Interviewer: The target is UreE, a urease accessory protein from Rhodobacterales, possibly just one domain of it: MTGEGPLMLDRILGQVDEEPWAEMLHALDHLGGLETVAIPEAEAGRKRIRLTTDRGRDCAIALPRAQKLTDGAVLYCRDGMAIVARIGGGARLRLVPHSLGDALRLGHWCGNLHWKVVFGEGWMDVILDGPEARYRDRLRDLATLARFDIG

The starting minibinder is: MASYEEILRRLKRDFPFMSEELLAYLYRRFLRRNGDEEPSEESYEEFVERFKDVFRIVAEEAEEEEEEQ

In silico complex, binder last:
Amino acid sequence: MTGEGPLMLDRILGQVDEEPWAEMLHALDHLGGLETVAIPEAEAGRKRIRLTTDRGRDCAIALPRAQKLTDGAVLYCRDGMAIVARIGGGARLRLVPHSLGDALRLGHWCGNLHWKVVFGEGWMDVILDGPEARYRDRLRDLATLARFDIG
Amino acid sequence: MASYEEILRRLKRDFPFMSEELLAYLYRRFLRRNGDEEPSEESYEEFVERFKDVFRIVAEEAEEEEEEQ
Repeated sequence: MTGEGPLMLDRILGQVDEEPWAEMLHALDHLGGLETVAIPEAEAGRKRIRLTTDRGRDCAIALPRAQKLTDGAVLYCRDGMAIVARIGGGARLRLVPHSLGDALRLGHWCGNLHWKVVFGEGWMDVILDGPEARYRDRLRDLATLARFDIG
Repeated sequence: MASYEEILRRLKRDFPFMSEELLAYLYRRFLRRNGDEEPSEESYEEFVERFKDVFRIVAEEAEEEEEEQ
């Protein structure tokens, strides 16, 4: 039983894709200090959201009425650690290529799209940094270049 | 002329709420991207100019939390 409350995230400090935030957060990611909190699209409009970051940190988001939670919002940056909100993020899509050639082509094109992936024996997981539909639309295009199953 | 270690101490002194590791990484990357092989007063001033607004936001958050204690 923990006696501690969650880390309170009560303001948006910046956006992950705006410079110099992008540069700084890239550096934090390299150093192991970047955490994300994945927020389902259906919950993004709630006044208070209690979630756990991808590193297990318990957080509560409670923004002022004037602020709306957006994908890529920087919610915390202190002591070599930052927390970024990802609406629809945190999910993975498992891609299972049908052959070695399909795997090579799939890996190449996923890298070309700058997607974050985790490789395993005979599969790769795409780490979603946004709405799943965006990724599935691109995978539909990739299906003309390589054969794979999603799932 | 300041050594790299001296510049890092200066950065940490100027931005004490920033992680030393983060400052070192960002400054080294900044030099590389600008084609600077060695630290200089000019490169330091350019680095600070690029990041000062973000560093200020981080410093203001840290100071507000300390005052609320």

Where do they meet?

Designer: Every structure and binding outcome here is an in silico prediction, not a measurement. Binder helix 2 lies against a target helix bearing Met24, Ala27, Leu28 and Leu31. Binder helix 3 covers target Leu13, Pro20, Trp21 and Cys77. Around this largely nonpolar patch, target Arg11, Glu19 and Glu23 form salt bridges with the binder.

Interviewer: Call the best design so far the template. What does S19N+L22V+F51M do to it?

Designer: Binder Ser19, in a loop, grazes target Gly80. Leu22 on helix 2 meets target Ala27, Leu28 and Leu31, and Phe51 on helix 3 meets target Pro20 and Glu23. The variant badly underperforms in silico. It has no reliable pose, so contacts cannot explain why.

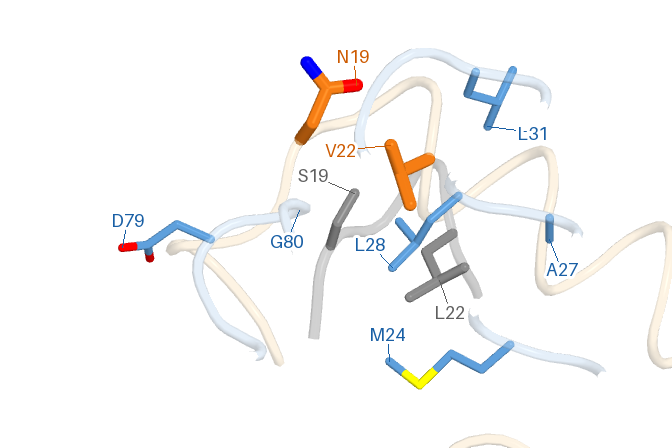
L22V and S19N are shown near target Leu31 and Gly80, with old side chains gray, new ones orange and target residues blue. In every panel, a dashed line is a polar contact in that particular model; the text goes by what most predictions agree on, which may be fewer bonds.

Interviewer: And L22V+R33K+F51M?

Designer: Two edits recur, joined by one at binder Arg33, which pairs with target Glu23 from helix 2. This is predicted to destabilize the complex greatly, leaving no credible pose. Lysine keeps the charge, so suspicion falls on the shared edits.

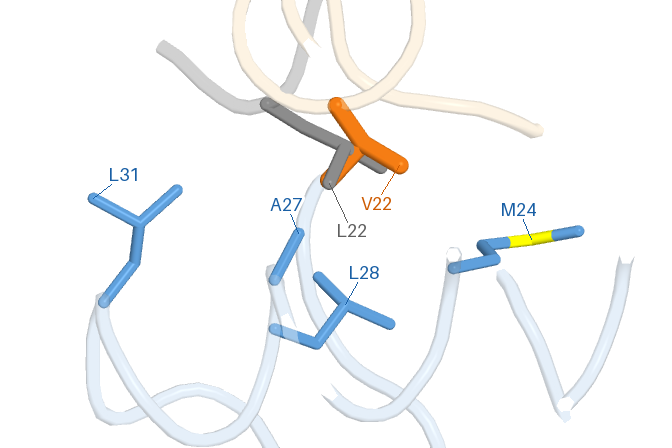
L22V is shown with target Met24, Ala27, Leu28 and Leu31.

Interviewer: What about L22V+F51M+E61L?

Designer: Binder Glu61, on helix 3, forms a salt bridge with target Arg11 and touches target Leu13. This variant also underperforms severely in silico, with no settled placement. Changing positions 22 and 51 together seems poorly tolerated in the starting sequence, which remains the template.

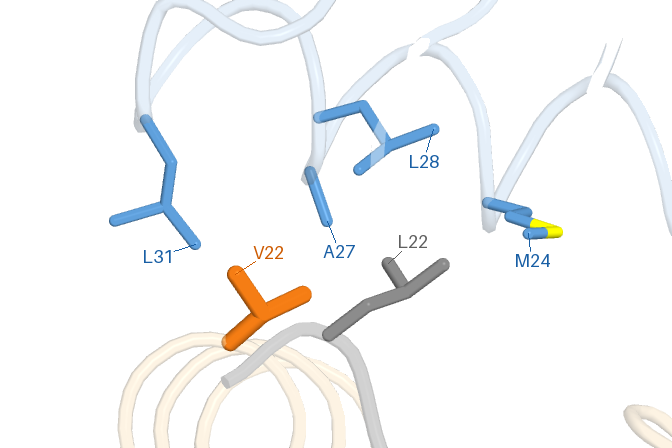
L22V appears beside target Met24, Ala27, Leu28 and Leu31.

Interviewer: How does F17Y+R33P+E65A fare?

Designer: Binder Phe17 in the loop and Glu65 on helix 3 have no steady partners, while Arg33 pairs with target Glu23. Predicted stability is about unchanged, so the template stays. Pro33 loses the salt bridge, Ala65 grazes target Arg78, and binder Glu61 nears the like-charged target Asp10. That bridge may be dispensable.

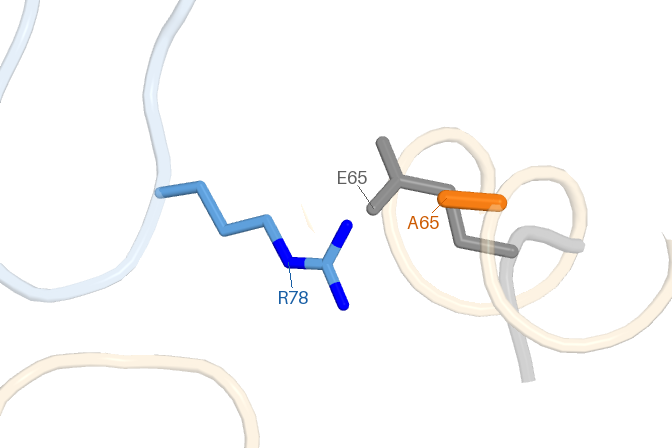
E65A is shown with target Arg78.

Interviewer: And S19N+E21R+D53P+E61L?

Designer: Binder Ser19 grazes target Gly80, Glu21 on helix 2 rests on target Leu31, Asp53 on helix 3 has no partner, and Glu61 meets target Arg11 and Leu13. The set is predicted to stabilize the complex and becomes the template.

Asn19 now sits against target Gly80, Arg21 only brushes target Leu31, and Pro53 makes no steady contact. Leu61 gives up the salt bridge and lies on target Tyr76, which also gains a hydrogen bond from binder Glu65, while binder Ala62 meets target Arg78. Leucine suits an aromatic face, and engaging this strand plausibly helps, though no edit can claim sole credit.

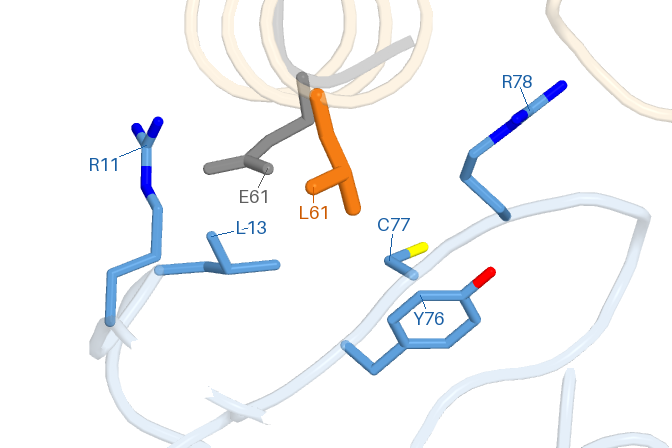
E61L is shown with target Arg11, Leu13, Tyr76 and Arg78.

Interviewer: What happens with M18A+R50P+L61R?

Designer: Binder Met18, in the loop, brushes target Met24. Arg50 on helix 3 pairs with target Glu19 and Glu23, and Leu61 covers target Tyr76. The variant is predicted to destabilize the complex sharply and is dropped. No dependable pose emerges. Proline removes a charge and may distort the helix, while Arg61 might repel target Arg11.

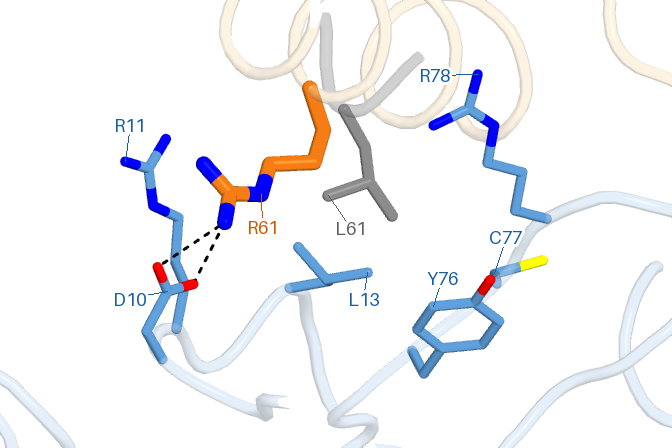
L61R is shown with target Arg11, Tyr76 and Arg78.

Interviewer: And R21P+L26A+A62M+E65Y?

Designer: On binder helix 2, Arg21 grazes target Leu31 and Leu26 covers target Met24 and Ala27. On helix 3, Ala62 touches target Arg78, and Glu65 bonds with target Tyr76 and Arg78. In silico this greatly underperforms the template, which stays. With no trustworthy pose, I can only suspect a helix strained by proline, lost nonpolar packing or lost polar bonds.

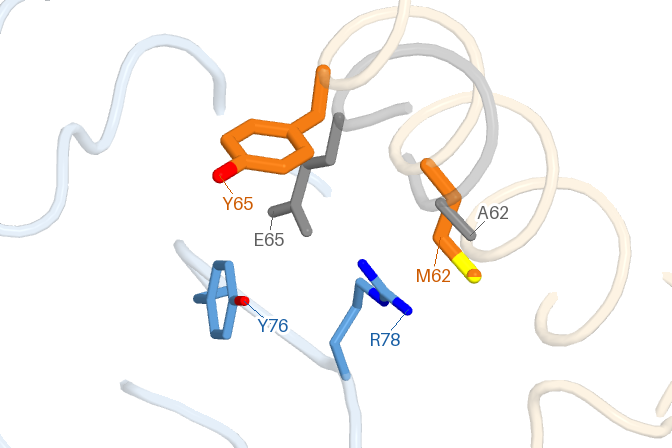
E65Y and A62M are laid onto the earlier design's pose beside target Tyr76 and Arg78.

Interviewer: What of Y25A+V54F+V58S+L61D?

Designer: Binder Tyr25 on helix 2 lies across target Ala27, His30 and Leu31. On helix 3, Val54 nestles among target Pro20, Trp21 and Met24, Val58 meets target Cys77, and Leu61 meets target Tyr76. The edits are predicted to destabilize the complex heavily and are discarded. The pose is uncertain, but phenylalanine may crowd a valine-sized space while the other edits strip away nonpolar surface.

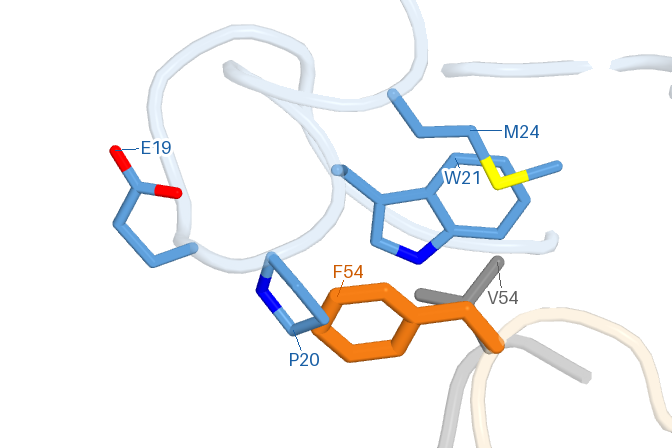
V54F is laid onto the earlier design's pose near target Pro20, Trp21 and Met24.

Interviewer: How about F51M+E66D+E67A?

Designer: Binder Phe51 touches target Pro20 and Glu23, whereas Glu66 and Glu67, late in helix 3, have no steady partners. The variant outperforms the template in silico and replaces it. Met51 contacts target Pro20 and Met24, Asp66 forms a salt bridge with target Arg78, and Ala67 stays free. Flexible methionine may fit the nonpolar patch better, or the new charge pair may supply the gain. Evidently F51M is acceptable in this setting.

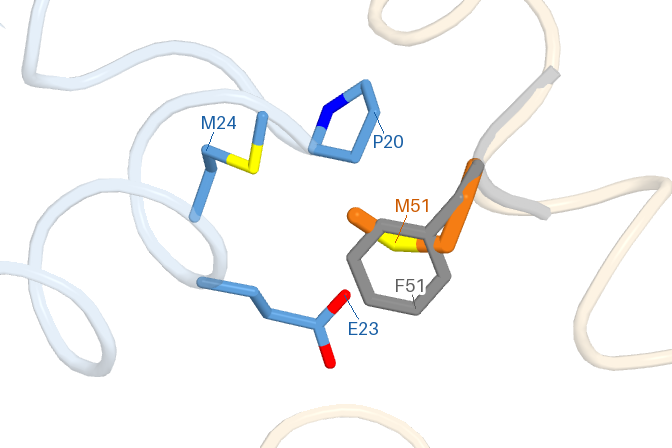
F51M is shown with target Pro20, Glu23 and Met24.

Interviewer: And N19Q+L61E+A62M?

Designer: Binder Asn19, Leu61 and Ala62 rest on target Gly80, Tyr76 and Arg78, respectively. This is predicted to destabilize the complex, so the template holds.

Gln19 adds a hydrogen bond to the backbone of target Asp79, Glu61 regains target Arg11 and Leu13, and Met62 only skims target Arg78 and Asp79. Helix 2 gains some contacts, but binder Glu65 loses target Tyr76 and binder Phe55 loses target Met24. The new polar bonds apparently fail to repay the lost packing, perhaps especially around target Tyr76.

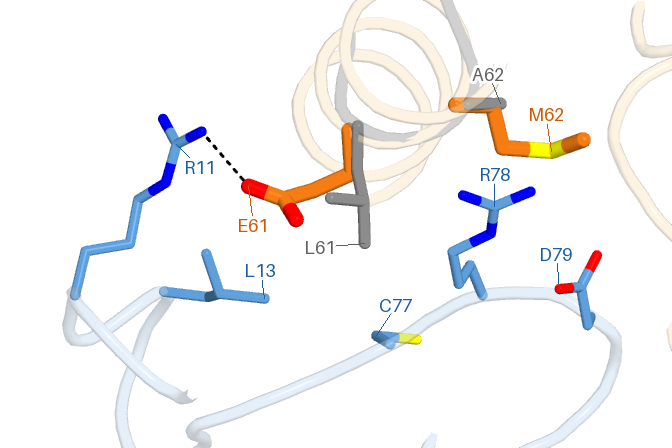
L61E and A62M are shown near target Arg11, Leu13 and Arg78, with the old binder laid onto the new pose.

Interviewer: What does Y25S+M51W+V54Y+E64Q do?

Designer: Binder Tyr25 covers target Ala27, His30 and Leu31. Met51 and Val54 share target Pro20 and Met24, and Glu64 on helix 3 pairs with target Arg11. The variant underperforms by a wide margin in silico and is set aside. No convincing pose remains. Two large rings may overfill the centre, while serine sheds packing surface and glutamine removes a charge.

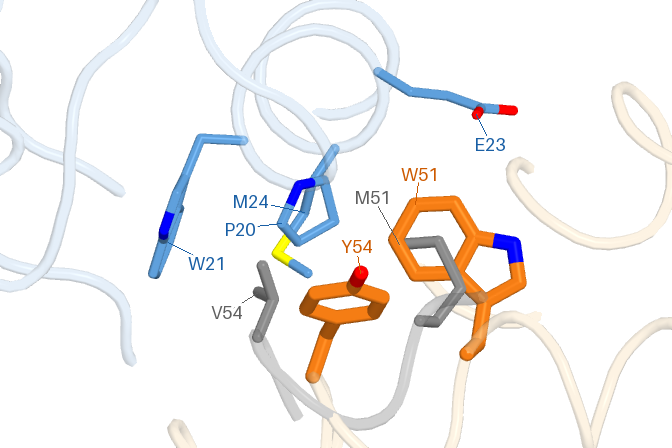
M51W and V54Y are shown with target Pro20, Trp21, Glu23 and Met24.

Interviewer: And A2M+F17A+L22V?

Designer: Binder loop residues Ala2 and Phe17 make no steady target contact, while Leu22 touches target Met24, Ala27, Leu28 and Leu31. The combination is predicted to stabilize the complex and becomes the template.

Val22 keeps only target Met24 and Leu31, and both loop positions stay unengaged. Binder Tyr25 gains target His26, while binder Phe55 loses target Met24. These contacts do not clearly explain the gain, although helix 2 may settle differently. L22V and F51M now coexist, so their effect seems to depend on the surrounding sequence.

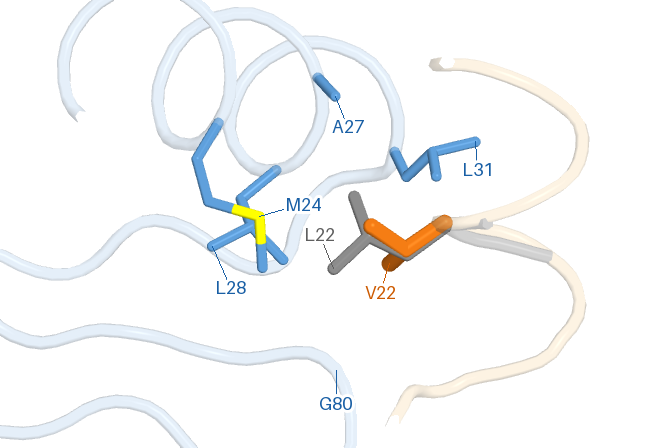
L22V is shown with target Met24, Ala27, Leu28, Leu31 and Gly80.

Interviewer: What about L8I+F47L+E60K?

Designer: Binder Leu8 on helix 1, and Phe47 and Glu60 on helix 3, lack steady target contacts. The variant performs about level in silico and is not kept. The replacements also stay off the target, though binder Pro53 now touches target Pro20.

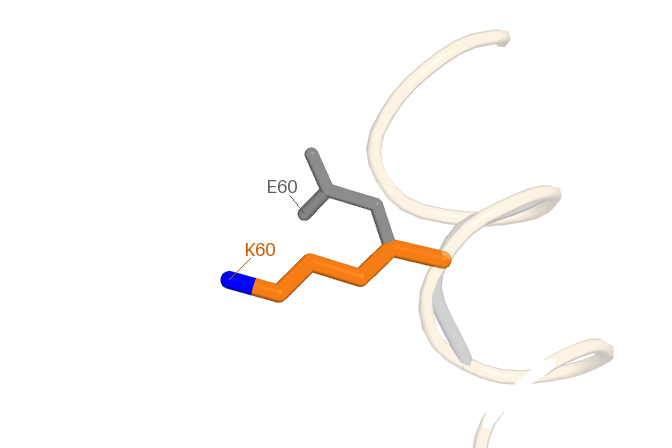
E60K is shown with no target residue close enough to draw.

Interviewer: And V54I+I57W+E64Q?

Designer: Along binder helix 3, Val54 meets target Pro20, Trp21 and Met24, Ile57 meets target Leu13 and Trp21, and Glu64 pairs with target Arg11. This is predicted to destabilize the complex severely, and the template stays. There is no reliable pose, but added bulk around target Trp21 may prevent close approach, and the lost charge could contribute.

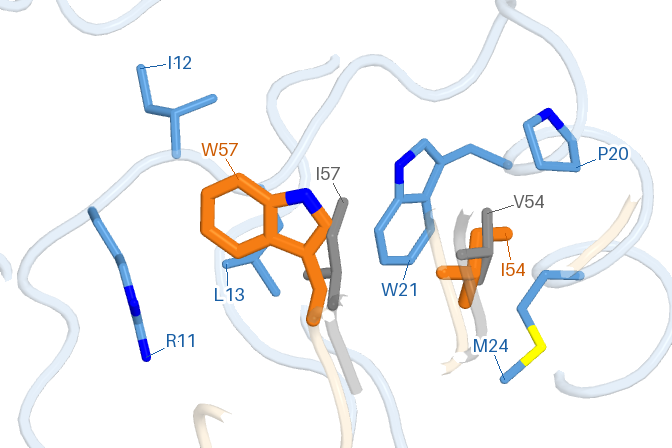
V54I and I57W are shown with target Leu13, Pro20, Trp21 and Met24.

Interviewer: How does A24R+F47L+E68A compare?

Designer: Binder Ala24 on helix 2, and Phe47 and Glu68 on helix 3, have no lasting target partners. Predicted stability hardly moves, so the edits are left behind. The new side chains find no partners either, and binder Pro53 again meets target Pro20 without evident benefit.

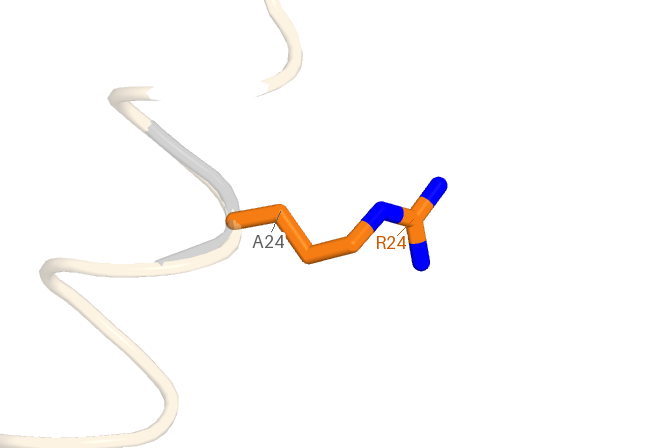
A24R is shown with no target residue in drawing range.

Interviewer: And L8I+F15Y+K52R?

Designer: Binder Leu8, loop residue Phe15 and Lys52 on helix 3 all lie outside the interface. The variant roughly ties in silico, leaving the template in place. These conservative swaps create no target contacts, which probably explains the tie.

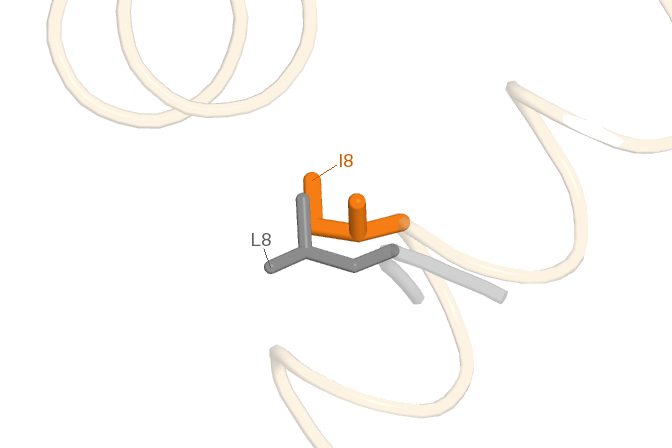
L8I is shown with no target residue near enough to include.

Interviewer: What about L8I+R33K+K52R?

Designer: Of these binder residues, only Arg33 engages the target, at Glu23. The predicted complex is about as stable as before, and the template stays. Lysine preserves the salt bridge, suggesting that either positive side chain serves.

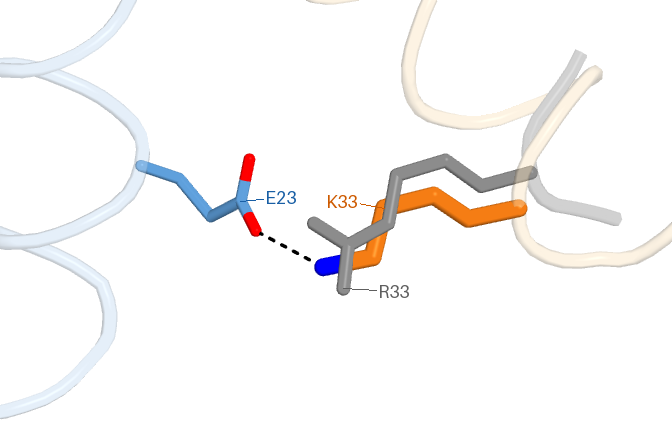
R33K is shown with target Glu23.

Interviewer: And I7V+L8I+F15Y?

Designer: Binder Ile7 and Leu8 on helix 1, like Phe15, make no steady target contact. The in silico result is essentially unchanged, and the variant is not adopted. The replacements remain off the interface, where mild changes seem tolerated.

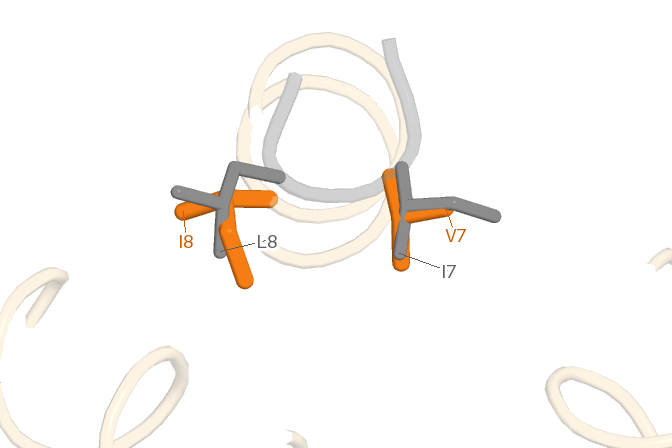
I7V and L8I are shown with no target residue close enough to draw.

Interviewer: Which design is best overall?

Designer: The one combining S19N+E21R+D53P+E61L, F51M+E66D+E67A and A2M+F17A+L22V. It far outperforms the start in silico, with a confidently modelled interface. Its sequence is: MMSYEEILRRLKRDFPAMNERVLAYLYRRFLRRNGDEEPSEESYEEFVERMKPVFRIVAELAEEEDAEQ

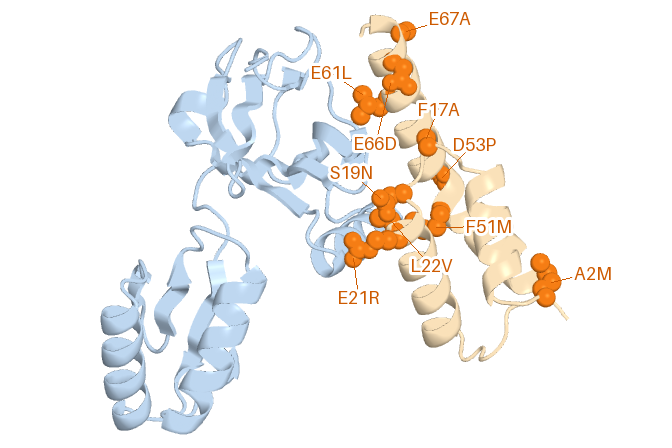
The whole final complex is shown with the target pale blue, the binder pale orange and side chains that differ from the start as orange spheres.

Interviewer: What does this target want from a binder?

Designer: The predictions favor a nonpolar centre of moderately sized side chains. Binder Val22 and Leu26 cover the target helix around Met24, while binder Met51, Val54, Ile57 and Val58 cover target Pro20, Trp21, Leu13 and Cys77. Binder Tyr25 adds an aromatic face and, with Arg29, hydrogen bonds to target His26. At the target's Tyr76 and Arg78, they favor binder leucine at 61 and small alanine at 62.

Around the rim, they favor complementary charges: binder Arg50 facing target Glu19 and Glu23, binder Glu64 facing target Arg11, and binder Glu65 and Asp66 facing target Arg78. The salt bridge from binder position 33 looks optional, and mild edits away from the interface offer little.

The predictions discourage extra bulk at binder positions 54 and 57, charge at 61, truncation at 25 or 26, and proline at 21 or 50. Each warning comes from edits made in groups, and as positions 22 and 51 show, edits that appear in poor variants can still belong in a better design.